Student: The target is a hydrogenase maturation protease from Rhodococcus.

Target sequence: MTAVVIALGDEFRGDDGVGPAMARVLDGCGLPARIVVSRGDPVELIDWWNGVHVAVILDAVTHVHPWPGSVRVIDPADLQTTAAGTHGFDLGAAIALGRALDRMPDRLVIVGIEITAPGRGPGLSAAVAAAAPEVSRTVVAAIAGEAPHSDR

Starting binder: MTREQIRAKRRIAKYAGENPKLAEKIINAFDETVRAFGGISEAYTDAPVSRAIDKYLGEDLERRRQ

Tutor: All structures and binding effects here are computed predictions, not experimental measurements.

Student: In the first round, does E4Q+S50D reduce the binder's affinity?

Tutor: No, predicted affinity increases, and this becomes the parent. Neither position, in helices 1 and 3, keeps contact with the target before or after, and binder Y56 loses touch with target L97. The contacts don't explain the gain.

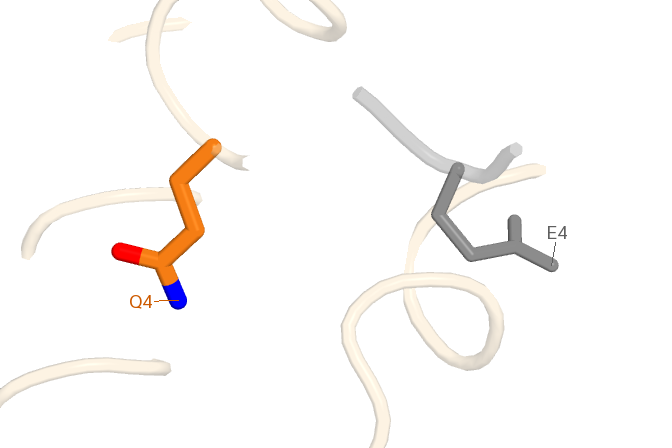
E4Q, with the old binder overlaid on the new pose; close-ups show old side chains gray, new ones orange and target residues blue, though none is near enough here. Only one of the repeated predictions is pictured each time, with dashes for its possible hydrogen bonds; the discussion ignores those that don't recur across predictions.

Student: Would T33S+A36V bind any differently from the parent?

Tutor: Yes, more weakly in the model, so the parent stays. In helix 2, T33 lies against target F89, G92 and A93, while serine keeps only A93. V36 loses alanine's faint contact with target Q80, and binder F37 shifts off target Q80, G88 and F89. Threonine's methyl may help seat this region, though either mutation could be responsible.

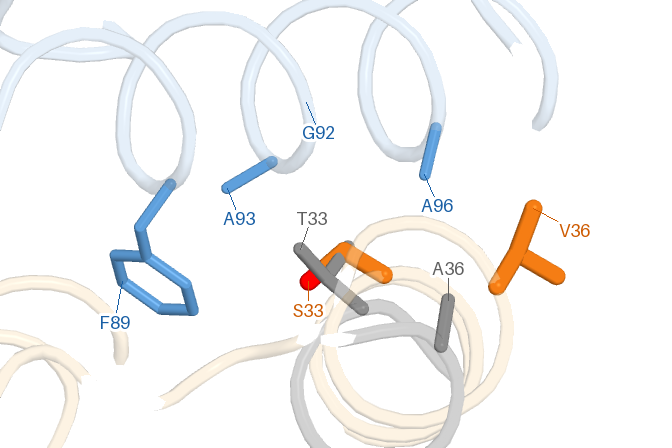
T33S+A36V beside target F89, G92, A93 and A96.

Student: After T45I+Y56D, is binding more or less avid?

Tutor: Far less avid, the model suggests, with no reliable placement. In the parent's helix 3, T45 meets target F89, and Y56 meets target V43, L101 and R103. Trading a ring for a short, charged group beside hydrophobic residues is plausibly costly, but T45I may contribute.

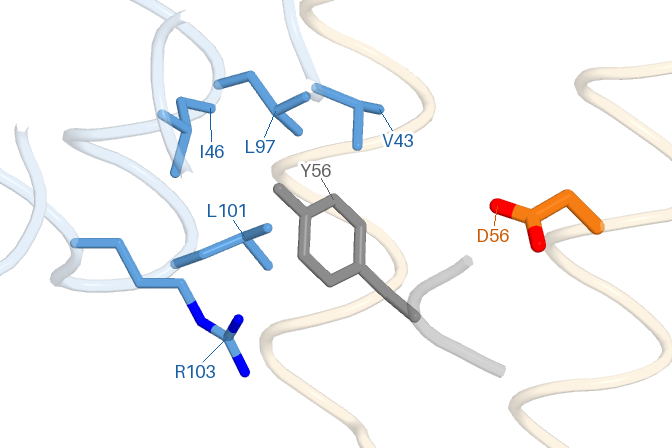
Y56D overlaid on the parent's pose, near target V43, I46, L97, L101 and R103.

Student: Your verdict on K21E+P48R: tighter, looser or the same?

Tutor: Tighter, by prediction, and both carry forward. Position 21 stays off the interface. P48, in helix 3, has no lasting contact, whereas arginine rests against target P42 and forms a salt bridge with target D90. Binder Y44 also gains target T86 and D90. The new charge pair is the likeliest explanation, though it isn't tested alone.

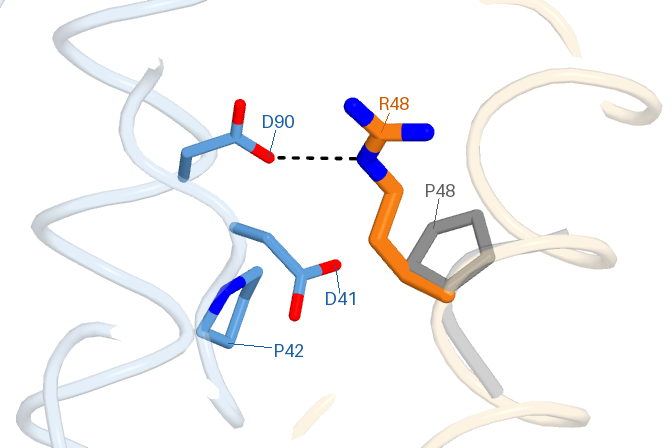
P48R with target D41, P42 and D90.

Student: Does I6K+I53L lower affinity?

Tutor: No, computed affinity rises, making this the new parent. These positions, in helices 1 and 3, have no stable target contact in either form, so the interface offers no explanation.

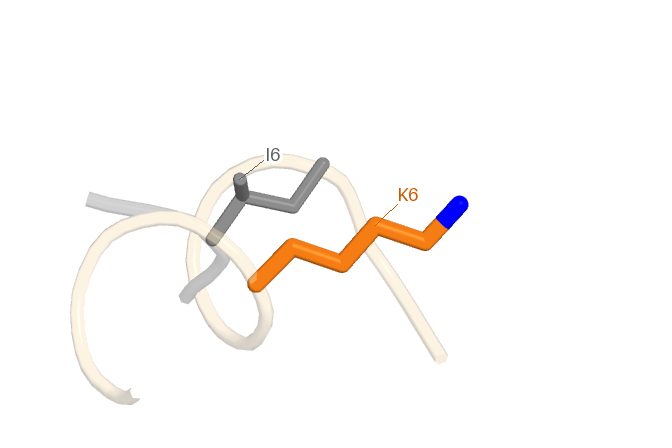
I6K, with no target residue close enough to draw.

Student: Would F30Y+T33F change the binding?

Tutor: Yes, it is predicted to be much weaker, with no dependable pose. The parent's F30, in helix 2, nestles against target P42, A93 and L97. Tyrosine brings a hydroxyl to that nonpolar patch, and a ring at 33 may crowd the target helix at G92 and A93. Either could hurt.

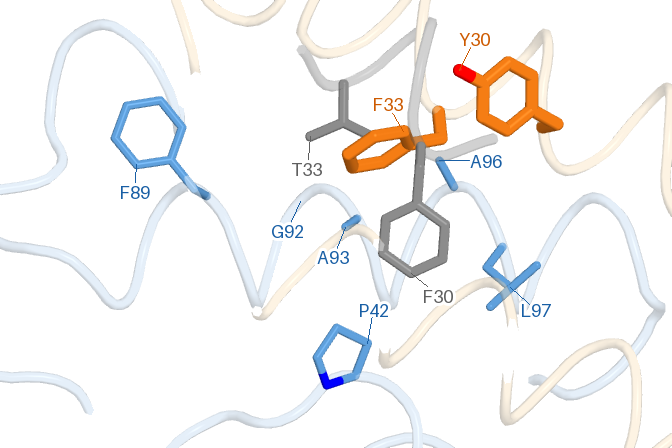
F30Y+T33F with target P42, F89, G92, A93, A96 and L97.

Student: Is binding more or less avid with F30N+I40L?

Tutor: Much less avid in the prediction. Small, polar N30 gives up target P42, A93 and L97 and only brushes F89, while binder A29 loses target L97. In the loop, L40 meets target F89 just as isoleucine does. That points to the missing phenyl ring, without proving it.

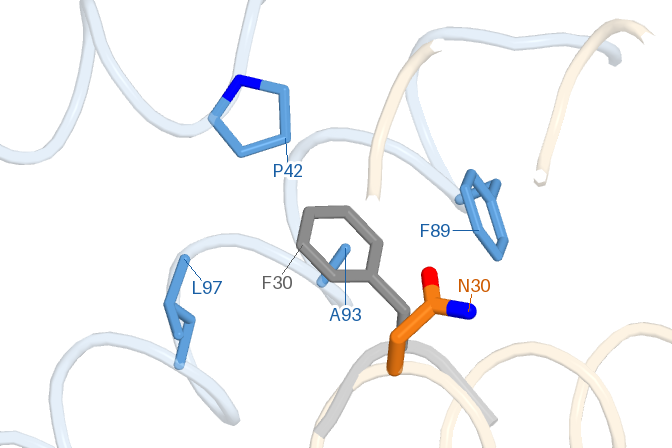
F30N with target P42, F89, A93 and L97.

Student: Tighter, looser or the same for L22M+R51A?

Tutor: Far looser, as modelled. Both leucine and methionine at 22, in helix 2, merely graze target L101. R51, in helix 3, forms a salt bridge with target D41, while alanine just skims target V43. Losing that bridge probably costs something, but L22M isn't cleared.

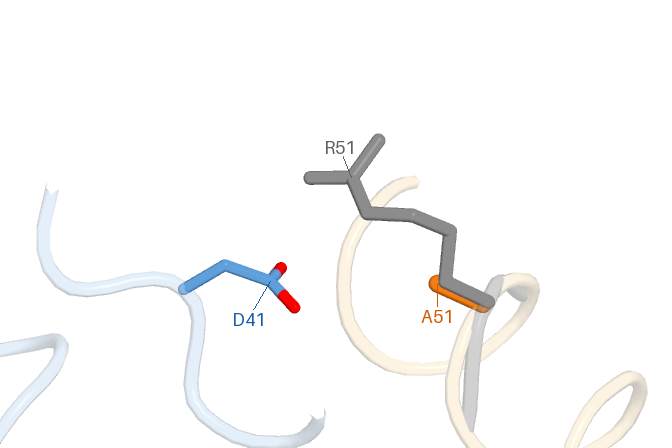
R51A beside target D41.

Student: Does A29W+T33I reduce affinity?

Tutor: Yes, predicted affinity falls sharply. A29, in helix 2, faces target A96 and L97, and tryptophan adds A100 and L101. I33 keeps threonine's partners and adds target A96. The extra contact doesn't explain the loss; perhaps the bulk stops the helices from sitting close.

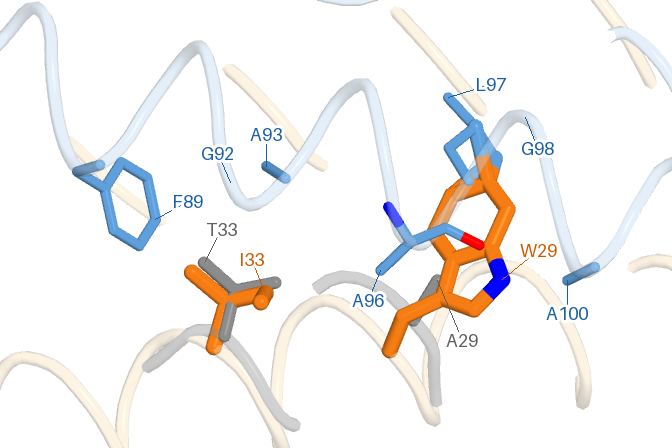
A29W+T33I with target F89, G92, A93, A96, L97, G98 and A100.

Student: Would I40N+R48Q bind differently?

Tutor: Yes, more weakly, the model says. Polar N40 loses isoleucine's contact with target F89. Neutral Q48 leaves target P42 and holds D90 by a hydrogen bond in place of the salt bridge. Binder Y44 also loses target T86 and D90. This fits a role for arginine at 48, although both mutations remove contacts.

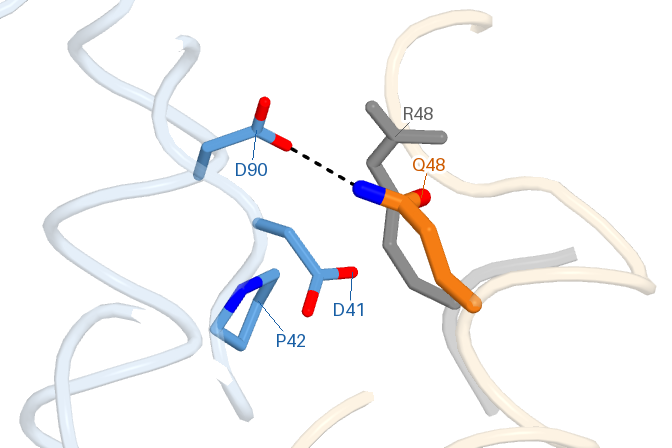
R48Q with target D41, P42 and D90.

Student: More or less avid after L22M+A52Q?

Tutor: Far less avid by prediction, and the pose is uncertain. In the parent, L22 just reaches target L101, and A52, in helix 3, lightly meets target V43 and L97. Glutamine may be too large or polar there. But L22M has now appeared in two steep drops, so it is also suspect.

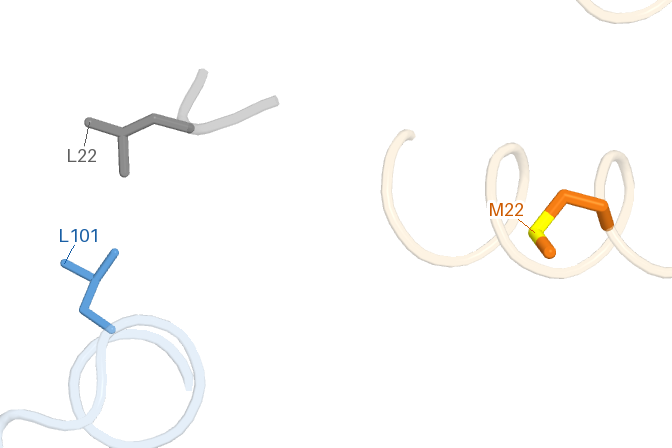
L22M overlaid on the parent's pose, beside target L101.

Student: What is the verdict on F37V+R51T?

Tutor: Looser, in the computed complex. The loop residue F37 spans target L79, Q80, G88 and F89, while valine retains only Q80 and F89. T51 loses the salt bridge to target D41, but binder R48 picks one up. That may soften the loss, which could come from either mutation.

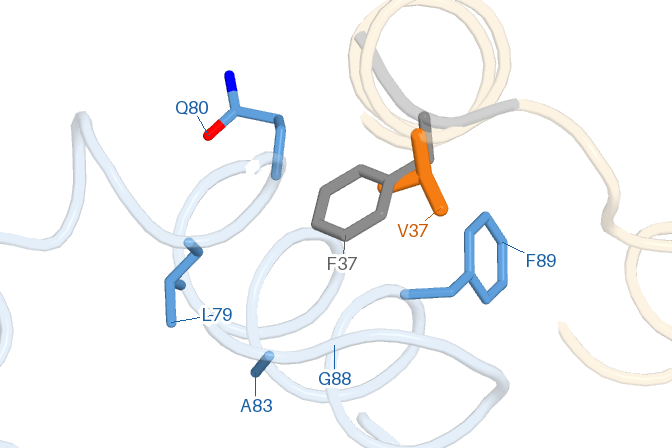
F37V with target L79, Q80, A83, G88 and F89.

Student: Does L22Y+E59H weaken affinity?

Tutor: Yes, modelled affinity drops steeply. Y22 makes fuller contact with target L101 and hydrogen-bonds to target R103, but H59, in helix 3, loses glutamate's salt bridge to that arginine. Binder Y44 also leaves target T86. The charge pair may be worth more than the new contacts, or position 22 may tolerate replacement poorly.

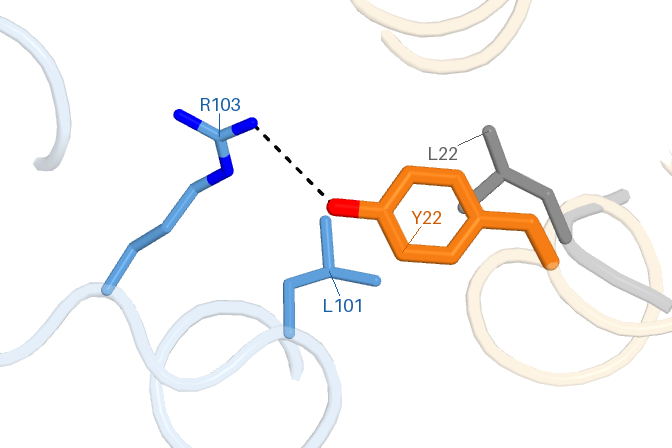
L22Y with target L101 and R103.

Student: Would F37L+Y56N make a difference?

Tutor: Yes, expected binding is far weaker, and the model cannot place the binder with confidence. This removes the ring covering target L79, Q80, G88 and F89, and the one against target L97, L101 and R103. Both positions also fare badly in earlier pairs, suggesting that broad aromatic side chains suit them.

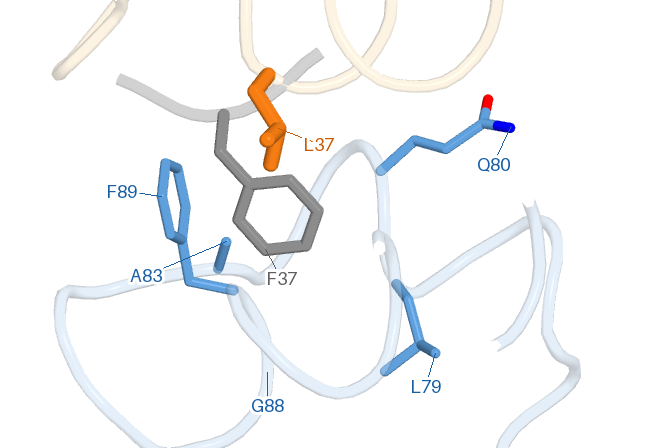
F37L with target L79, Q80, A83, G88 and F89.

Student: Is A29M+T33A more or less avid?

Tutor: Much less avid, as predicted, with no trustworthy pose. Methionine adds length where A29 fits against target A96 and L97, while alanine removes the branch T33 presents to target F89, G92 and A93. A close fit at both sites seems plausible, but their effects can't be separated.

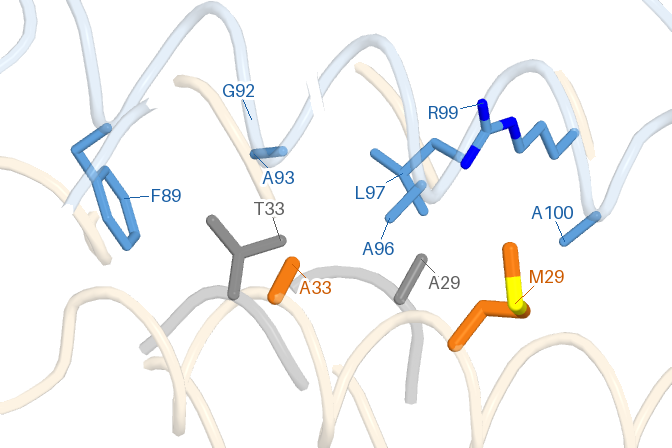
A29M+T33A with target F89, G92, A93, A96, L97, R99 and A100.

Student: And A36L+Y44A: tighter, looser or the same?

Tutor: Looser, according to the model. L36, like alanine, only grazes target Q80. In helix 3, Y44 lies against target T86, F89 and D90 and hydrogen-bonds to D90; alanine keeps none of this. Binder R48 also moves from target P42 to F89. The missing tyrosine is the likelier cause.

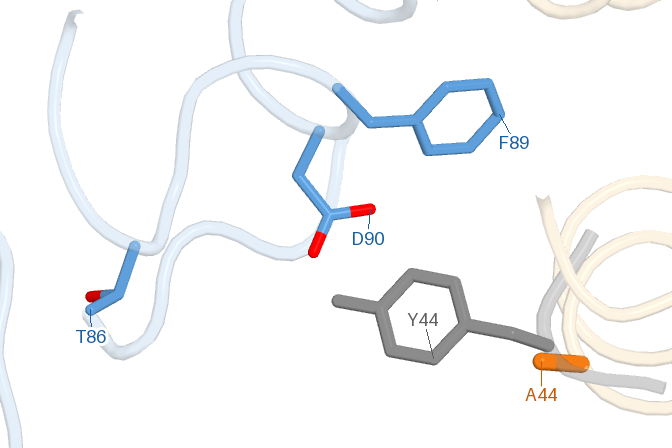
Y44A with target T86, F89 and D90.

Student: Which design is best overall?

Tutor: The parent from round five, carrying E4Q+I6K+K21E+P48R+S50D+I53L. It is predicted to bind far better than the start, with a confidently modelled interface, although R48 is its only new residue in steady contact with the target.

Final binder: MTRQQKRAKRRIAKYAGENPELAEKIINAFDETVRAFGGISEAYTDARVDRALDKYLGEDLERRRQ

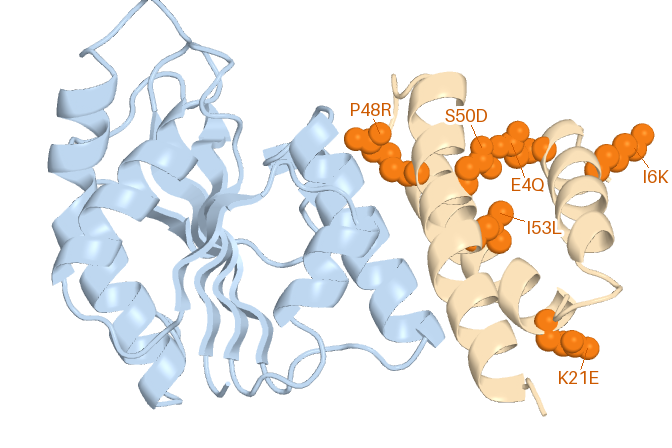
The final complex, with the target pale blue, the binder pale orange and side chains that differ from the start as orange spheres.

Student: So what does this target want from a binder?

Tutor: The predictions favor a closely fitted, largely nonpolar center. On the binder, that means small A29 and compact, branched T33 against the target helix from F89 to L97, with F30 covering target P42, A93 and L97. Binder I26 adds contact with target L97, while V34, F37, I40 and Y44 surround target F89. Aromatic rings seem best at 37, 44 and 56, with Y44 also hydrogen-bonding to target D90.

Around that center, they favor complementary charges: binder R48 with target D90, R51 with D41, K55 with D47 and E59 with R103, though K55 is never varied.

They argue against bulk at 29, resizing T33, polar replacements at 30, 40 or 52, shrinking the aromatic residues, removing salt bridges and replacing L22. Since every round pairs two mutations, each single-position preference remains an inference.